The starting design is a 92-residue minibinder with two helices and four strands. Its target is an Ig-like domain-containing protein from Streptomyces, possibly just one domain of that protein, and at the outset the binder has no well-defined position on it. All structures and binding outcomes described here are computer predictions, not laboratory measurements.

Target sequence: MVLLLAAALLAWQQLPSAELAVTEVTVTVHPDELGCDGTAEVIAVVLTNGAAGSLRYRWLRSDGTDSGELRERVRAGQREVRLPLLWRFHGTGTHRARAMLDLEPGRRSASTTFTYRCR

Starting binder sequence: GVYIFVKNLKAFEKVMDFIAKKMGVDENDLDQKKYRPSSSGKLKKGYEVSAKGLDEDEVDKQVPELFKQFVEEMKNDPDFDISDVSLEVEDD

The predicted pose of the binder on its target:
Amino acid sequence: MVLLLAAALLAWQQLPSAELAVTEVTVTVHPDELGCDGTAEVIAVVLTNGAAGSLRYRWLRSDGTDSGELRERVRAGQREVRLPLLWRFHGTGTHRARAMLDLEPGRRSASTTFTYRCR
Amino acid sequence: GVYIFVKNLKAFEKVMDFIAKKMGVDENDLDQKKYRPSSSGKLKKGYEVSAKGLDEDEVDKQVPELFKQFVEEMKNDPDFDISDVSLEVEDD
Repeated sequence: MVLLLAAALLAWQQLPSAELAVTEVTVTVHPDELGCDGTAEVIAVVLTNGAAGSLRYRWLRSDGTDSGELRERVRAGQREVRLPLLWRFHGTGTHRARAMLDLEPGRRSASTTFTYRCR
Repeated sequence: GVYIFVKNLKAFEKVMDFIAKKMGVDENDLDQKKYRPSSSGKLKKGYEVSAKGLDEDEVDKQVPELFKQFVEEMKNDPDFDISDVSLEVEDD
């Protein structure tokens, strides 16, 4: 009886707080090679602790621009959020592009690269 | 807030071209707000379009009229499926 109560107390103390927290961020892109006048679909998969809250984030692009601050509501019990960046390219040339996600909770960041090639 | 939901990338590109033209802004200054996975068919799959730098009151004023104008322009385009776009309201 005492051991079961102690285990329950320990498990209770390990419950997450009501504060939203980010546990993992992964960023991918499709396609990884983009043709003329194409749109790159960059997806951040953000794992959270199941708390409700507002996820504040920003996309930074290698051309020196950014998205400004964006918000995504996270519901209680939700542990995965997908955040897109759709980035269109025009013109001839070949260059490598980088998209970076900055997250406010925990000051997390992650990035990916792809190639634009238009002859 | 109020936003334009698009079901696929082609619809997204059409809406982006239209809004960038009407507002006189670079298409890459228009923001994609969210992607909703369709893992079970219960969640919407698509993209939300909004404008960088506008406050919420300004977006709420402009987006419904822009959407109406977009629909009017696209109704004579045989290659575009108007059911791929919708005007949505989301709680903050």

Each design is made by mutating the template, meaning the best design so far, and is compared with it. Mutations are always in the binder.

The first design changes Glu13 to Val, and the modelled interaction gets weaker. A charged side chain on the first helix gives way to a small, branched, nonpolar one. Neither version settles into a reliable pose, so no particular contact can be blamed.

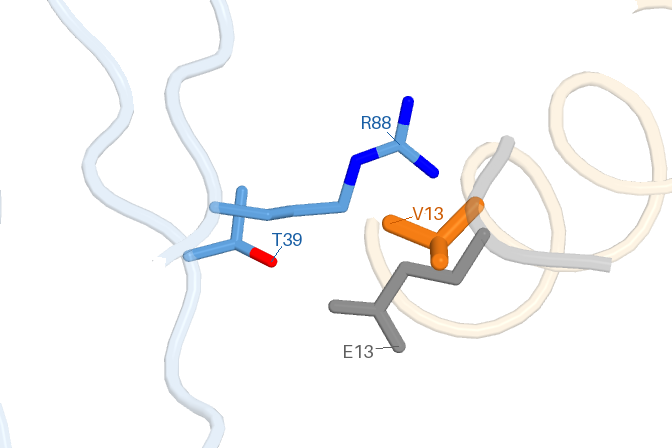
Close-up of Glu13 to Val with target Thr39 and Arg88, showing the old side chain in gray, the new one in orange and the target's residues in blue. The close-ups each come from a single predicted structure, whose polar contacts are dashed; the text goes by what most predictions agree on, which may be fewer bonds.

The next design combines Phe12 to Gln, Tyr35 to Lys and Gln69 to Glu, a set predicted to be deleterious. Aromatic rings in the first helix and a loop become polar side chains, and the second helix gains a negative charge. The binder's placement stays uncertain, and the effects cannot be separated.

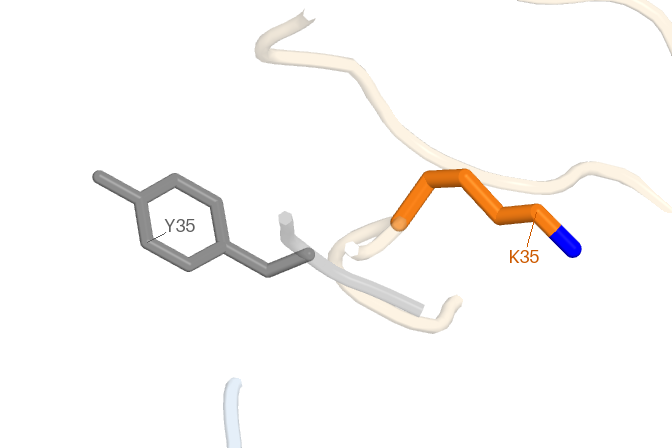
Close-up of Tyr35 to Lys, with the old binder laid onto the new pose and no target residue near enough to draw.

With Asn28 to Asp, Gln32 to Lys and Asp92 to Asn, the modelled interaction again weakens. These mutations redistribute charge over a loop, the second strand and the end of the chain, without giving the binder a definite place on the target.

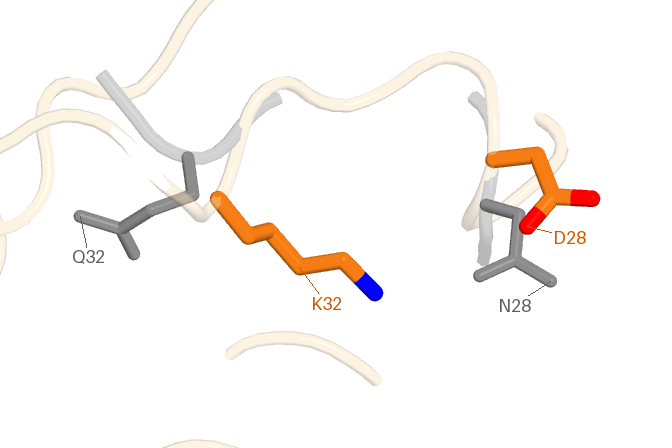
Close-up of Asn28 to Asp and Gln32 to Lys, with the old binder laid onto the new pose and no target residue within drawing range.

Leu9 to Phe, Glu13 to Arg and Gln32 to Met are together predicted to be deleterious. The first helix receives a larger ring and a reversed charge, while the second strand becomes more hydrophobic. There are still no dependable contacts to explain the result.

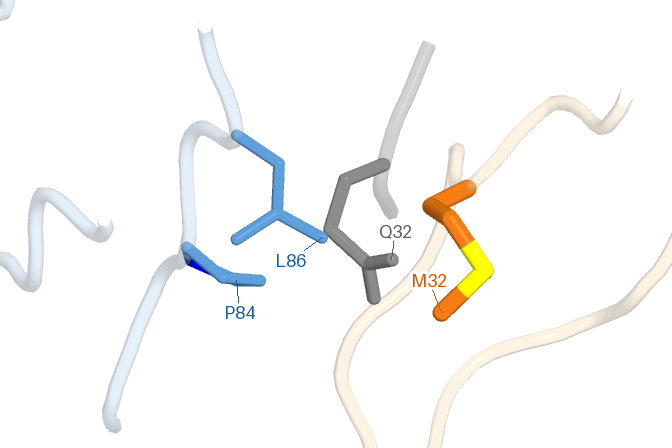
Close-up of Gln32 to Met with target Pro84 and Leu86.

Tyr35 to Phe is predicted to be neutral. This loop residue keeps its ring and loses only its hydroxyl group, and the pose remains unresolved. The starting design is still the template.

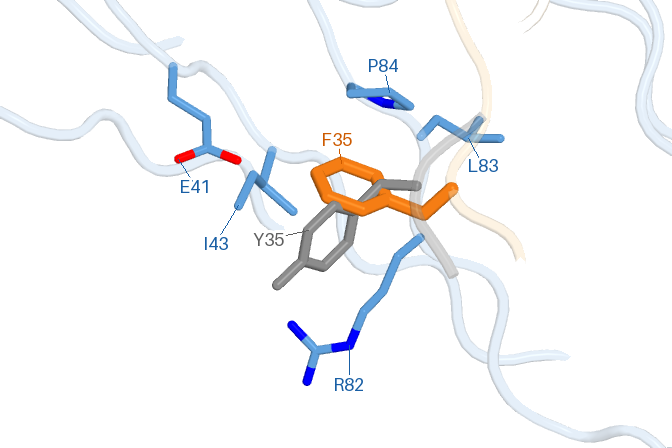
Close-up of Tyr35 to Phe with target Glu41, Ile43, Arg82, Leu83 and Pro84.

Changing Asp31 to Tyr makes the modelled interaction much stronger. The binder now takes up a well-defined pose, in which Tyr31 on the second strand lies against the target's Arg61, Ser67, Leu70 and Leu85. It also forms hydrogen bonds with Arg61 and with the backbone of target Asp66.

Tyrosine plausibly suits this mixed patch because its broad ring can cover nonpolar surface while its hydroxyl satisfies polar partners. Aspartate is short and offers little packing surface, and its charge could be unwelcome near Asp66. This design becomes the template.

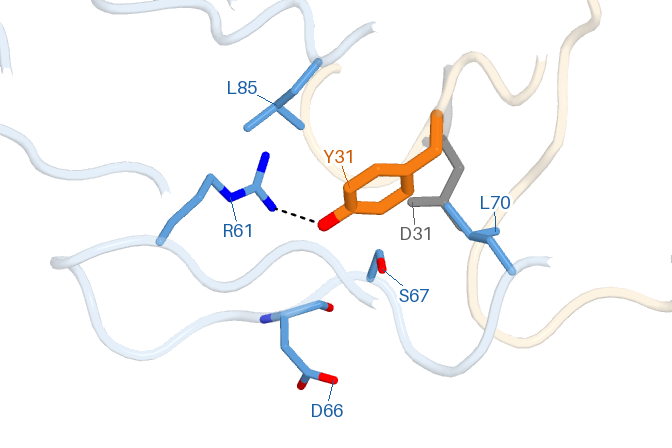
Close-up of Asp31 to Tyr with target Arg61, Asp66, Ser67, Leu70 and Leu85.

The combination of Asp17 to Ala, Glu27 to Arg and Tyr47 to Arg is predicted to be strongly deleterious, and the defined pose is lost. In the template, Asp17 on the first helix and Glu27 in a loop both form salt bridges with target Arg88, and Glu27 also hydrogen bonds to target His90. Tyr47, on the third strand, rests on the target's Pro84 and Leu86.

Removing acids and adding arginines probably makes a poor match for a target surface that already carries arginines, and the aromatic packing is sacrificed too. No one mutation can be singled out.

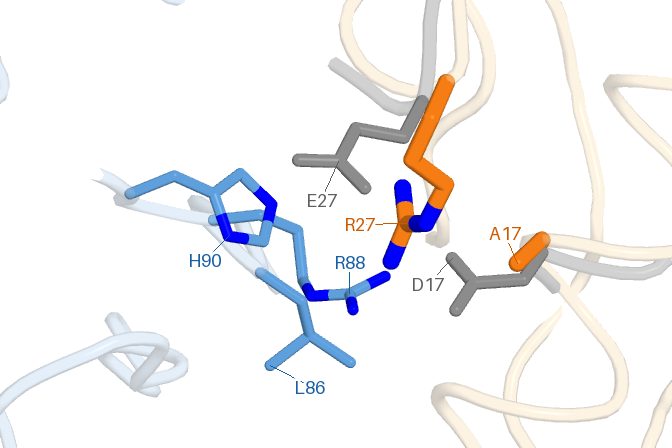
Close-up of Glu27 to Arg and Asp17 to Ala with target Leu86, Arg88 and His90, the variant being laid onto the earlier design's pose.

When Tyr35 is changed to Leu, the modelled interaction gets weaker. The tyrosine lies against target Arg82 and Pro84, whereas leucine reaches only Pro84. The lost contact is a possible cause, though a single substitution cannot establish that.

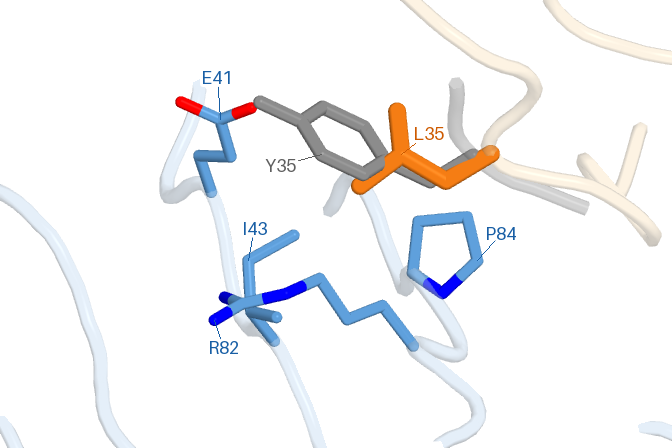
Close-up of Tyr35 to Leu with target Glu41, Ile43, Arg82 and Pro84.

Tyr35 to Arg leaves the modelled interaction essentially unchanged. Arginine gives up the contacts with Arg82 and Pro84 and only grazes target Ile43, while the binder's Leu9 comes to rest on target Glu41. The tyrosine's packing therefore seems dispensable, and its loss does not fully explain the leucine result. The template stays as it is.

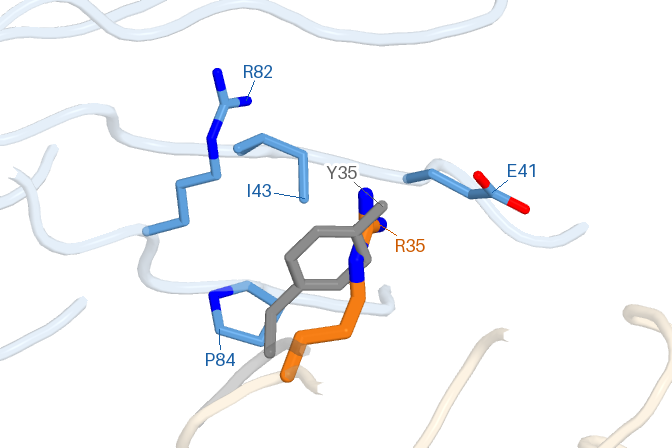
Close-up of Tyr35 to Arg with target Glu41, Ile43, Arg82 and Pro84.

A design carrying Glu13 to Gln, Tyr35 to Pro and Gln69 to Glu has a weaker modelled interaction. Gln13 preserves the glutamate's hydrogen bond to target Thr39 but no longer lies against Arg88. Pro35 touches Arg82 and Pro84 as tyrosine does, and residue 69 has no lasting target contact in either form.

Elsewhere, binder Glu27 loses its packing against His90, and binder Asn28 its packing against Arg88. The interface thus loosens around Arg88, perhaps because a nearby negative charge is gone, although this design does not isolate that effect.

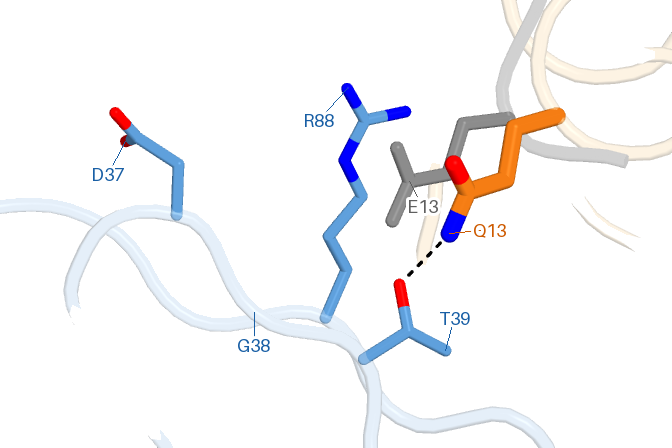
Close-up of Glu13 to Gln with target Asp37, Gly38, Thr39 and Arg88.

Tyr35 to Pro on its own is predicted to be beneficial. Proline keeps the contact with Pro84 and loses the one with Arg82, and binder Leu9 gains a contact with Glu41. These changes hardly explain the improvement, since leucine also keeps Pro84 and arginine also brings Leu9 to Glu41. One possibility is that proline's ring restricts the loop backbone to a useful shape.

The result also suggests that the previous design suffers from one or both of its other mutations. The new template carries Tyr31 and Pro35.

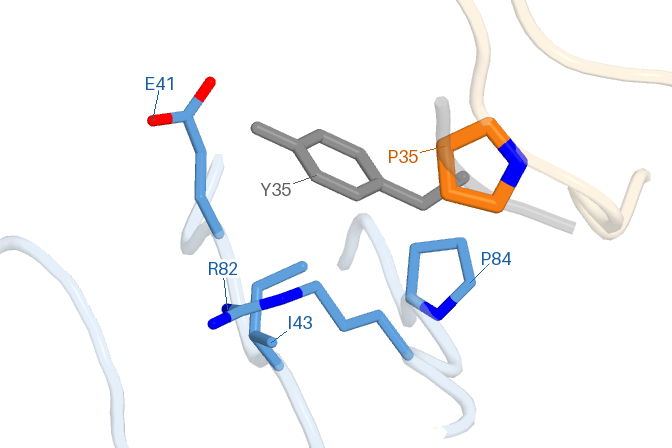
Close-up of Tyr35 to Pro with target Glu41, Ile43, Arg82 and Pro84.

On this template, Glu13 to Val makes the modelled interaction much weaker. Valine still touches Arg88, but its hydrocarbon side chain cannot form the hydrogen bond to Thr39. Binder Pro35 also leaves Pro84, and the salt bridge between binder Lys45 and target Glu41 disappears. Glutamate appears to fit here because it can both bond to the threonine and offer a negative charge near the arginine.

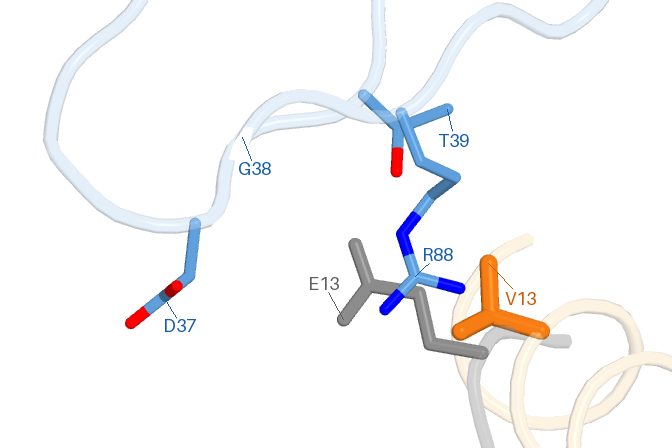
Close-up of Glu13 to Val with target Asp37, Gly38, Thr39 and Arg88.

Val89 to Glu is predicted to be highly deleterious. Neither side chain at this position on the fourth strand makes a persistent target contact, yet the interface rearranges. Binder Leu9 and Asn28 lose their packing on Glu41 and Arg88, and binder Lys34 moves from target Glu72 to Pro84. A new salt bridge from binder Arg36 to Glu72 and a hydrogen bond from binder Gln32 to the Leu86 backbone do not compensate.

The effect is presumably indirect. Valine favors strands and often packs into a protein's core, so a charge here may disturb the binder's own fold.

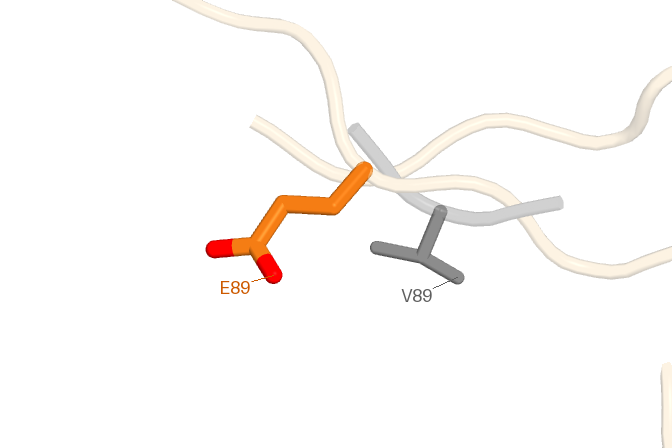
Close-up of Val89 to Glu, with no target residue close enough to be shown.

The modelled interaction weakens with Gln69 to Glu alone. This residue on the second helix has no stable contact with the target before or after, so the contacts offer no explanation. The mutation may also have contributed to the losses in the earlier combinations that contain it.

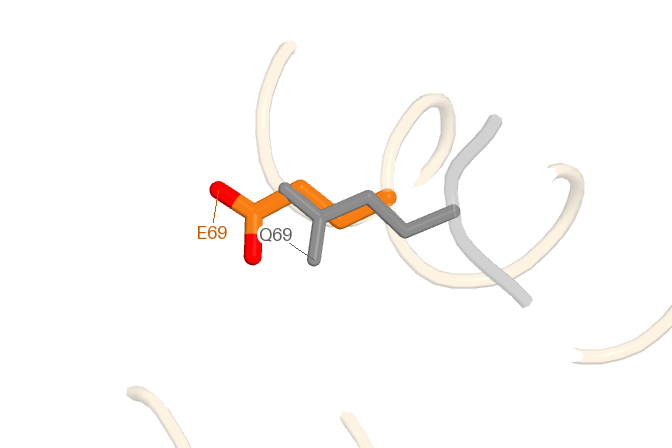
Close-up of Gln69 to Glu, with no target residue near enough to appear.

Glu13 to Val, Lys34 to Pro and Ala51 to Leu together give a much weaker modelled interaction. Val13 again lacks the hydrogen bond to Thr39. In the loop, Pro34 touches Pro84 in place of the lysine's contact with Glu72, while residue 51 on the third strand has no regular target partner.

The binder's Leu9, Asn28 and Pro35 all lose packing contacts, although its Gln32 and Tyr47 gain hydrogen bonds to the Leu86 backbone and Glu41, respectively. Val13 is already predicted to be very costly alone, so this design says little about the other two mutations.

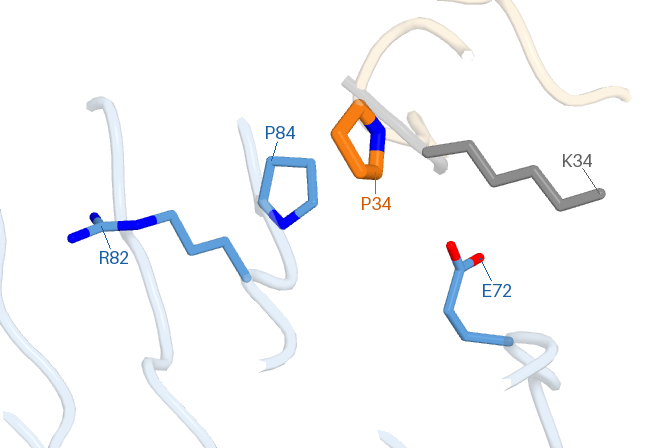
Close-up of Lys34 to Pro with target Glu72, Arg82 and Pro84.

Replacing Asp17 with Met is predicted to be strongly deleterious. The aspartate's salt bridge with Arg88 is gone, and methionine merely brushes that side chain. Binder Glu13 forms a salt bridge with Arg88 instead, and Gln32 bonds to the Leu86 backbone, but the binder's Leu9, Glu27 and Asn28 lose packing contacts and its Lys34 approaches the like-charged target Arg75. An acid at position 17 seems to hold the helix against Arg88 in a way that a flexible, nonpolar side chain cannot.

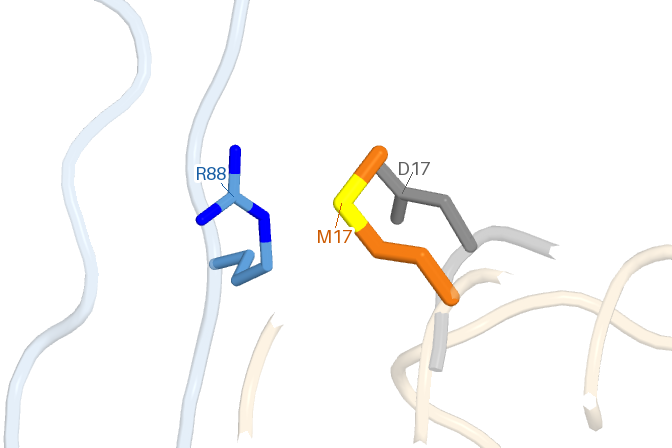
Close-up of Asp17 to Met with target Arg88.

With Val6 to Phe, Glu27 to Val and Lys34 to Pro, the modelled interaction gets stronger. Residue 6, on the first strand, makes no sustained target contact in either form. Val27 still lies against Arg88 but gives up the glutamate's salt bridge and its contacts with His90. Pro34 keeps the lysine's contact with Glu72 and extends to target Leu83 and Pro84, while its neighbor Pro35 lifts off Pro84. Binder Gln32 bonds to the Leu86 backbone, and binder Glu48 comes near Glu72, a potentially repulsive pairing.

Consecutive prolines may stiffen the loop and fit it more closely to the target, but the gain belongs to the three mutations as a group. It does show that the Glu27 salt bridge is not essential in this setting. All three are kept.

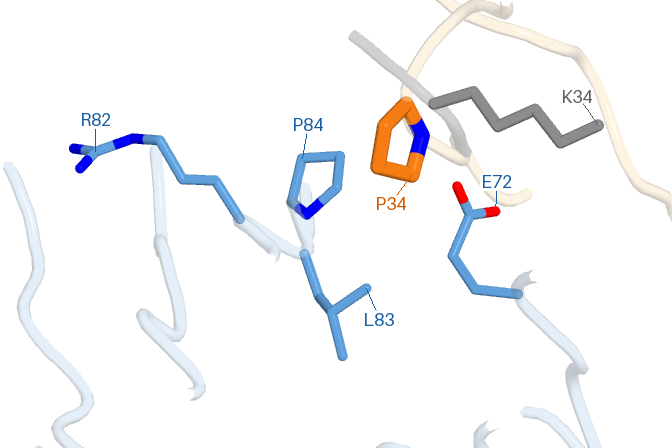
Close-up of Lys34 to Pro with target Glu72, Arg82, Leu83 and Pro84.

This design is the best overall, with a confidently modelled interface and a much stronger predicted interaction than the starting design. It carries Val6 to Phe, Glu27 to Val, Asp31 to Tyr, Lys34 to Pro and Tyr35 to Pro.

Final binder sequence: GVYIFFKNLKAFEKVMDFIAKKMGVDVNDLYQKPPRPSSSGKLKKGYEVSAKGLDEDEVDKQVPELFKQFVEEMKNDPDFDISDVSLEVEDD

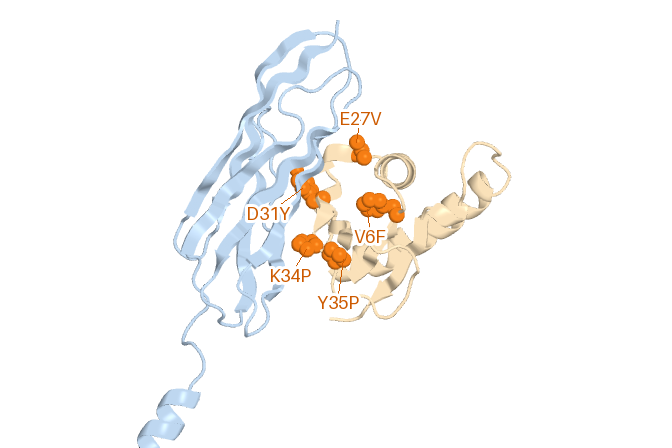
The whole final complex, with the target in pale blue, the binder in pale orange and the side chains that differ from the start as orange spheres.

For this target, the predictions favor above all a tyrosine at binder position 31, packing and hydrogen bonding among the target's Arg61, Asp66, Ser67 and Leu85. They also favor acidic side chains on the first helix, with Glu13 bonding to Thr39 and Asp17 pairing with Arg88. Proline is favored at position 35 and, in the company of Phe6 and Val27, at position 34, where it meets Glu72, Leu83 and Pro84.

Other binder residues support the modelled interface, though none is tested alone. Phe12 and Tyr47 provide aromatic cover for target Leu86, Leu9 rests on Thr39 and Glu41, and Lys52 pairs with Asp66. Asn28, Gln32 and Lys33 hydrogen bond to the target backbone at Arg88, Leu86 and Arg71, respectively.

The predictions disfavor nonpolar replacements for the acids at positions 13 and 17, leucine at position 35, and the combined swap of acidic and aromatic contacts for alanine and arginines. They also disfavor glutamate at positions 69 and 89, even though neither position is in steady contact with the target.